# Nanobody mutations against a type 11 methyltransferase

A tyrosine on a helix near the C terminus marks this site on a type 11 methyltransferase from Eubacteriales, possibly one domain of a larger protein. Nearby strands and loops present a largely hydrophobic surface. All structures are models, and every verdict on binding comes from a prediction rather than a measurement.

Target: MEDVISQGAKVLKPKGRFYMVHRPFRLAEIMSLMVKYRIEPKRMRLVYPYVQKEPNMVLIEGLRGGNSRMTVEKPLIVYKQPGVYTEEILEIYGQERKK

Starting nanobody: QVQLVESGGGLVQAGGSLRLSCAASGSSILSLEQGWYRQAPGKQRELVATIRIFGEIDYADSVKGRFTISRDNAKNTVYLQMNSLKPEDTAVYYCRHIRLPVLSYVSYWGQGTQVTVSS

Computed backbone of the complex, before any changes:
């Protein structure tokens, strides 16, 4: 974990964006290491398989040299029922189909 | 930027097997869906198999029981094991990734790999 964040910090340009996808159980460690290496966490979004389940993934955006202030985005819910995507996921898929 | 590279196509006799690979270049990427499509001469591109973000798998009816999709997240690679191949499976096979919007919206397609099944 630390090596990945440390190396990311070394190659980022000033005001460069850092992106990470991980399981939520390491969220506190990820945030702590990002701040340690001056990659300020700016946005995060939890990804849920279903609204009634625990989130399985977290999406994190950081800013090299950014000011303190993080936005927790609304949850991304993938399915409304088994095999059926939510409207937000269908919208993403529909943008893809528009060429 | 992500690039997808297919491999494992070729010529095989009916009843034979092939394993296709689709390697994604670059960093770890959260994909909503990874899949294999095929296009035979004179036909429209059709879905063959998909694996979704949480491991849900679907197959086209024509390949159920013969083809198996899998992935190795450590290698950023998706596989299609094709068994009991038939001449009707002859096509160019494409892999596809659909990424989540927070990182990128763009769908990625590989260049395709030819599979030819002789009778």
């Amino acid at each position: 974990m630390e090596d990945v964040i440390s190396q990311g910090a070394k190659v980022l340009k000033p005001k460069g964006r850092f992106y990470m996808v991980h399981r939520p159980f390491r969220l506190a460690e990820i945030m702590s290491l990002m701040v340690k290496y001056r990659i300020e966490p700016k946005r995060m979004r939890l990804v849920y398989p279903y609204v009634q389940k625990e989130p399985n993934m977290v999406l994190i955006e950081g800013l090299r040299g950014g000011n303190s202030r993080m936005t927790v985005e609304k949850p991304l819910i993938v399915y409304k029922q088994p095999g059926v995507y939510t409207e937000e996921i269908l919208e993403i898929y529909g943008q893809e189909r528009k060429k | 930027q992500v690039q997808l590279v297919e491999s494992g196509g070729g010529l095989v006799q009916a009843g034979g097997s092939l394993r296709l690979s689709c390697a994604a270049s670059g960093s770890s990427i959260l994909s909503l869906e990874q899949g294999w499509y095929r296009q035979a001469p004179g036909k429209q591109r059709e879905l063959v198999a998909t694996i979704r973000i949480f491991g849900e798998i679907d197959y086209a009816d024509s390949v159920k029981g013969r083809f198996t999709i899998s992935r190795d997240n450590a290698k950023n690679t998706v596989y299609l094991q094709m068994n009991s191949l038939k001449p009707e499976d002859t096509a160019v096979y494409y892999c596809r990734h659909i990424r989540l919007p927070v990182l990128s919206y763009v769908s990625y397609w590989g260049q395709g790999t030819q599979v030819t099944v002789s009778s």

Numbering runs sequentially along each chain, and mutations are always in the nanobody. Initially, its L30 rests on target V21 and M57, its F54 lies among loop residues including P49 and V78, and its R96 bonds to target Y93 and E96. Each candidate is built on and compared with the baseline, the best design so far.

## 1. E56I and Y105I

The candidate carrying E56I and Y105I scores below the baseline. Nanobody E56 hydrogen-bonds to target Y79, and Y105 lies against target I92 and Q95. Isoleucine offers neither a polar group nor a broad ring, but the mutant has no reliable placement from which to judge either loss.

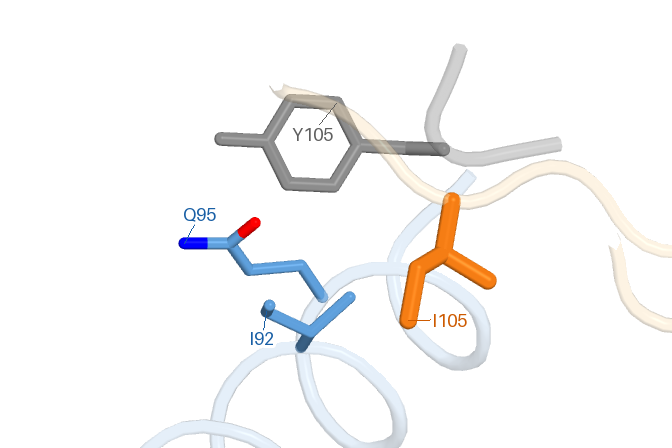
Y105I beside target I92 and Q95, with the old side chain gray, the new one orange and target residues blue. These views use one predicted model apiece and draw its polar contacts as dashes; only those that persist from model to model count as bonds in the text.

## 2. L30F and S104G

With L30F and S104G, the modelled interface improves. In CDR1, phenylalanine keeps leucine's contacts with target V21 and M57 and also reaches V47 and L59, plausibly covering this hydrophobic patch more fully. Nanobody S28 gains a backbone hydrogen bond with target V21. Position 104 makes no lasting contact either way, though an indirect effect is possible. Both mutations enter the baseline.

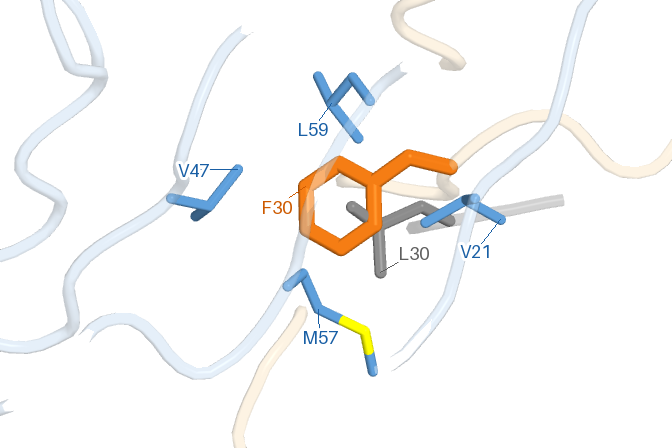
L30F with target V21, V47, M57 and L59.

## 3. I29M, T50I and R52G

Together, I29M, T50I and R52G make a far poorer predicted binder. In the baseline, I29 touches target Y19, T50 grazes target R97, and R52 lies on target Y85 and Y93. Glycine removes that packing along with a possible repulsion from R97. The mutant cannot be placed with confidence, so the cause remains open.

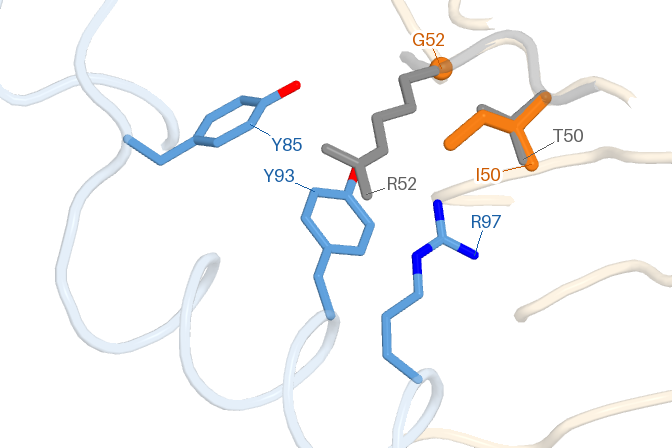
R52G and T50I, overlaid on the earlier design's pose, with target Y85, Y93 and R97.

## 4. F54Y and S107R

F54Y with S107R is predicted to improve binding. In CDR2, tyrosine preserves the ring's contacts with target P49, V78 and Y79 and adds a hydrogen bond to N56. In CDR3, arginine replaces serine's hydrogen bond to target E96 with a salt bridge. Either gain could contribute, and both mutations are retained.

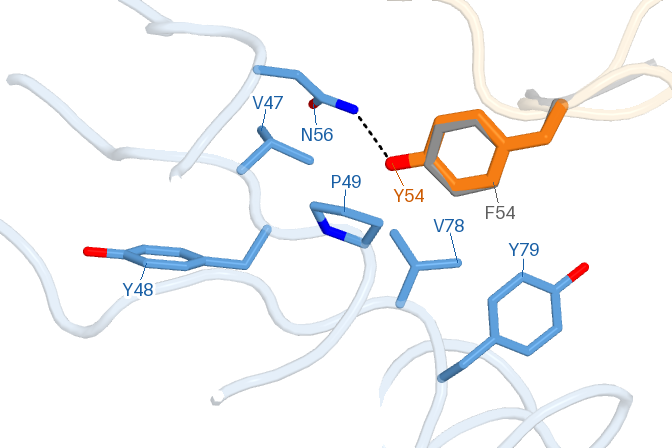
F54Y with target V47, Y48, P49, N56, V78 and Y79.

## 5. S28G and P101F

The pair S28G and P101F is predicted to be harmful. Glycine loses serine's hydrogen bonds to the target V21 backbone, while phenylalanine contacts target Y19 just as proline does. Nanobody I29 leaves Y19, and F30 loses target V47 and L59, suggesting that CDR1 shifts on the strands.

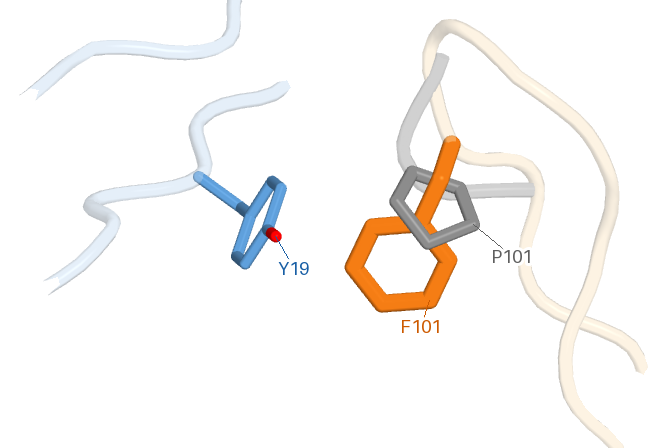
P101F beside target Y19.

## 6. S28A and R107Y

After S28A and R107Y, the modelled interface deteriorates sharply. Alanine only brushes target V21, without serine's hydrogen bonds. Tyrosine bonds to the target I92 backbone and touches Q95, but gives up the salt bridge with E96. Both ends of the interface change, so neither mutation can be singled out.

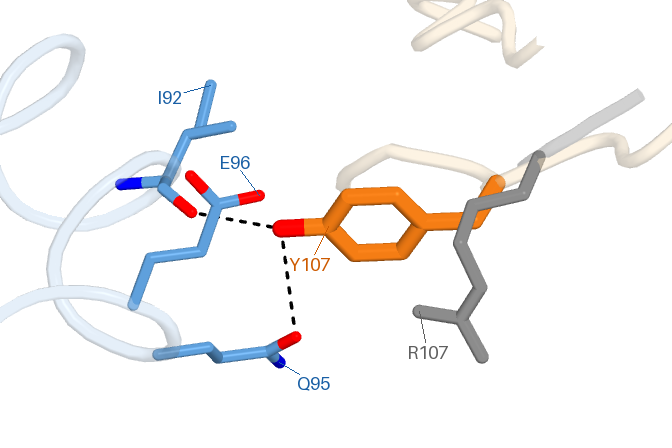
R107Y with target I92, Q95 and E96.

## 7. I53R and Y54R

Combining I53R and Y54R is predicted to impair binding severely. Baseline I53 contacts target V78, and Y54 lies against target P49, V78 and Y79 while bonding to N56. Adjacent positive charges probably suit this largely nonpolar surface poorly, although the model finds no dependable pose to confirm it.

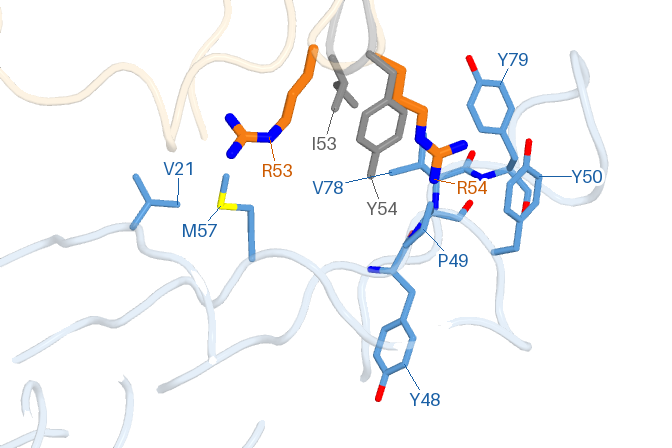
Y54R and I53R, superimposed on the earlier design's pose, with target V21, Y48, P49, Y50, M57, V78 and Y79.

## 8. F30W, R96Y and L100F

The triple mutant F30W, R96Y and L100F scores far below the baseline. Nanobody F30 and L100 both touch target L59, so enlarging both may crowd that patch. R96Y also removes the charge that pairs with target E96. These explanations are tentative because the mutant's placement is uncertain.

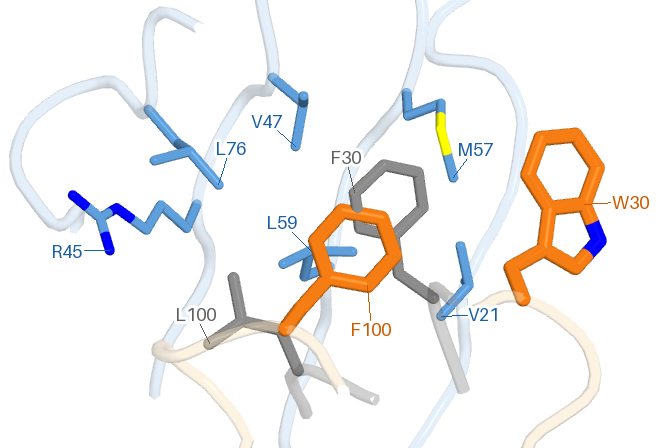
F30W and L100F with target V21, R45, V47, M57, L59 and L76.

## 9. F30W and V102T

F30W paired with V102T gives a much poorer predicted binder. Despite its size, tryptophan retains only target V21 and M57, losing V47 and L59. Threonine keeps target L59 but loses valine's contacts with I60 and E61 and the backbone bond to R45. Both candidates with F30W fare badly, suggesting a size limit, though neither isolates it.

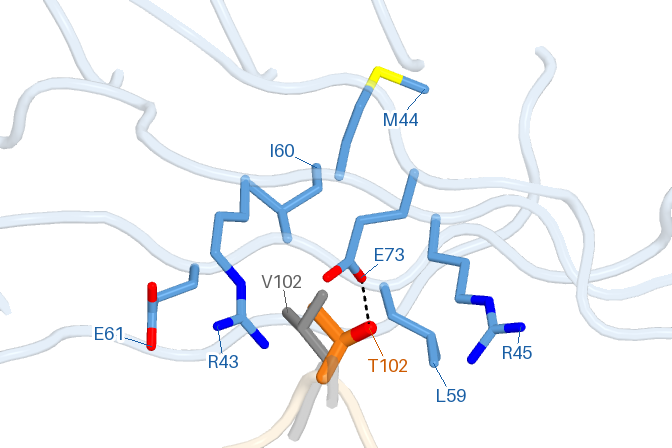
V102T with target R43, M44, R45, L59, I60, E61 and E73.

## 10. S28G, E33Y and D58S

S28G, E33Y and D58S are jointly predicted to be helpful. Glutamate 33 only skims target Y93 and R97, whereas tyrosine lies against Y93 and E96 and removes a negative charge near that acidic residue. Nanobody Y37 and R52 gain hydrogen bonds to the E96 side chain and backbone, respectively.

Glycine 28 again gives up the bonds to target V21, which therefore appear dispensable here. Position 58 has no stable contact before or after. E33Y is the likeliest contributor, but it is not tested alone, and all three mutations join the baseline.

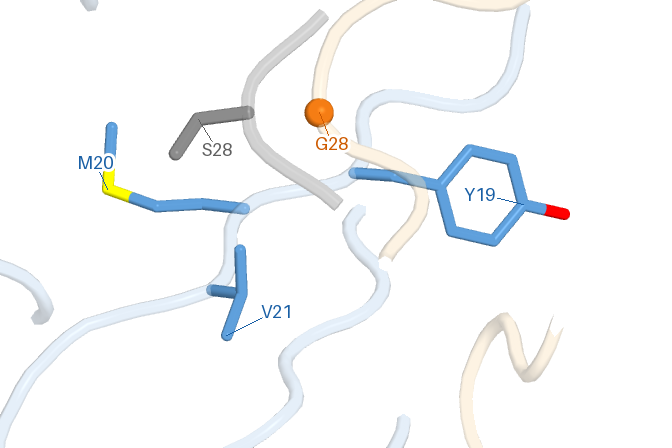
S28G with target Y19, M20 and V21.

## 11. S31P and P101F

Introducing S31P and P101F yields a candidate that scores below the baseline. Neither residue at position 31 engages the target consistently, and F101 simply takes over proline's contact with target Y19. As in candidate 5, nanobody I29 loses Y19 and F30 loses target L59. The recurrence suggests that the larger ring at 101 displaces CDR1.

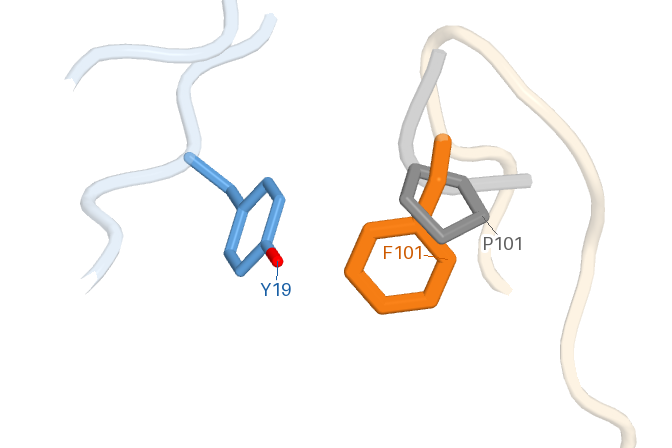
P101F next to target Y19.

## 12. I29F and Y33L

The modelled interface deteriorates with I29F and Y33L. Phenylalanine touches target Y19, as isoleucine does. Leucine retains target Y93 but not E96, and nanobody R52 loses its bond to the E96 backbone. Tyrosine's longer reach may matter here, although I29F could share responsibility.

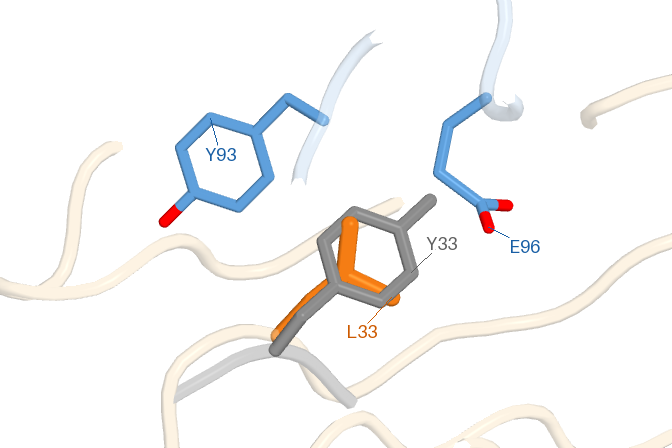
Y33L with target Y93 and E96.

## 13. F30Y and Y54R

F30Y and Y54R together are predicted to impair binding. Y30 keeps the phenylalanine contacts and regains target V47. R54 retains only target Y79, losing P49, V78 and the hydrogen bond to N56. Read alongside candidate 7, this suggests a preference for a ring at 54, though burying a hydroxyl at 30 may also carry a cost.

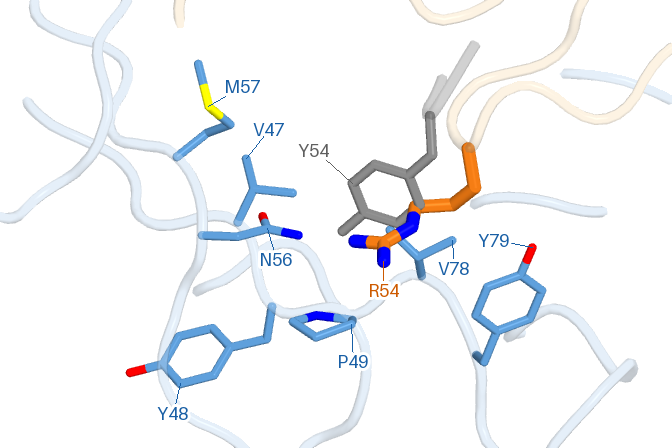
Y54R with target V47, Y48, P49, N56, M57, V78 and Y79.

## 14. I53D and I98M

The combination of I53D and I98M is predicted to be very harmful. Baseline I53 touches target V78 and bonds through its backbone to target Y93, against which nanobody I98 also rests. No trustworthy pose emerges for the mutant. Like arginine before it, aspartate may be ill suited to the nonpolar contact at 53, but I98M cannot be excluded.

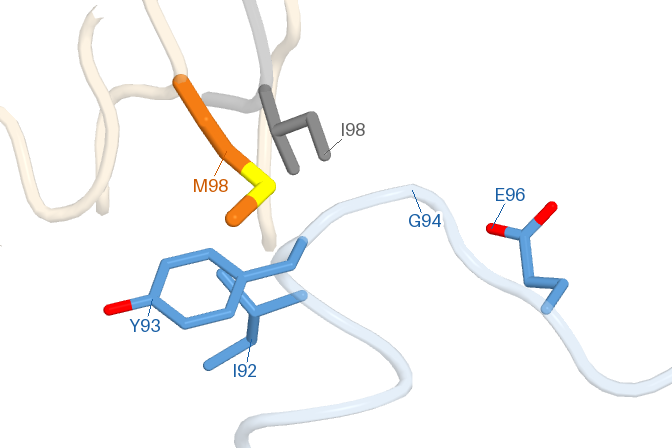
I98M with target I92, Y93, G94 and E96.

## 15. R52K, L103T and R107D

With R52K, L103T and R107D, the nanobody is a poorer predicted binder. Lysine keeps target Y93 but loses R97 and the bond to the E96 backbone. T103 stays on target E73, exchanging K74 for R45 and a hydrogen bond to R43.

In this baseline, R107 bonds to the backbone of target E91 and I92, whereas aspartate merely grazes K99. Nanobody Y37 and R96 also lose their bonds to target E96, suggesting a broader loosening from the helix.

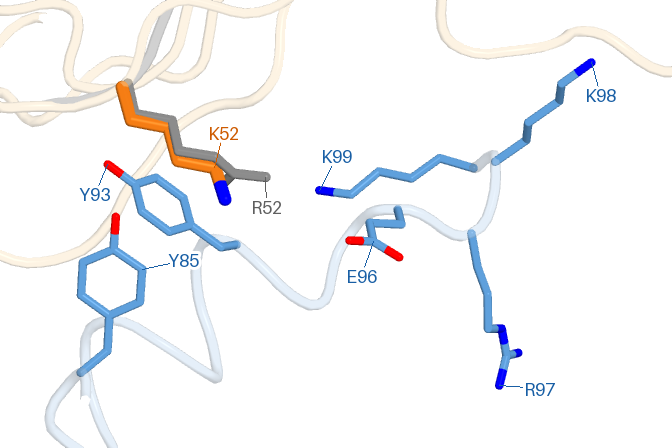
R52K with target Y85, Y93, E96, R97, K98 and K99.

## 16. I29V and R96N

A candidate bearing I29V and R96N scores far below the baseline. The shorter valine loses target Y19, and neutral asparagine loses both the packing and the salt bridge with target E96. Nanobody R52 and R107 also shed bonds to the helix backbone. Arginine 96 may help anchor this region, though the two mutations are not separated.

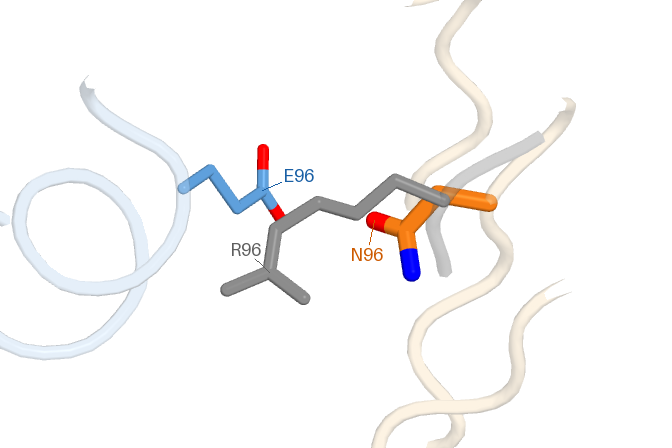
R96N beside target E96.

## What the predictions favor

Candidate 10 is the best design overall, carrying S28G, L30F, E33Y, F54Y, D58S, S104G and S107R. It is a far better predicted binder than the starting nanobody, and its interface is modelled with confidence.

Final nanobody: QVQLVESGGGLVQAGGSLRLSCAASGSGIFSLYQGWYRQAPGKQRELVATIRIYGEISYADSVKGRFTISRDNAKNTVYLQMNSLKPEDTAVYYCRHIRLPVLGYVRYWGQGTQVTVSS

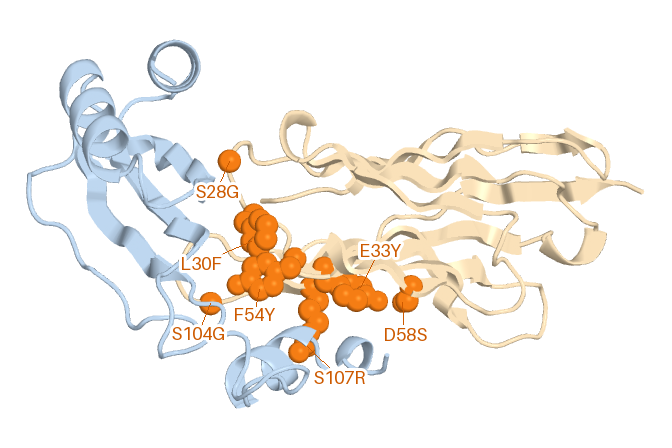
The final complex, with the target pale blue, the nanobody pale orange and side chains that differ from the start as orange spheres.

Because mutations always come in groups, preferences at single positions are inferences. On the target's strands, the predictions favor hydrophobic side chains of fitting size: nanobody F30 on V21, M57 and L59, I29 and P101 on Y19, and L100 and V102 close by. At the target's loops, they favor nonpolar I53 against V78 and Y54, whose ring covers P49, V78 and Y79 while its hydroxyl can bond to N56.

The helix bearing target Y93 and E96 appears to need both packing and polar partners. Nanobody L32, Y33 and I98 surround Y93, R96 and Y37 bond to E96, and R52 and R107 bond to the helix backbone. The predictions argue against charge at 53 or 54, tryptophan at 30, phenylalanine at 101, and replacing the arginines that face the helix.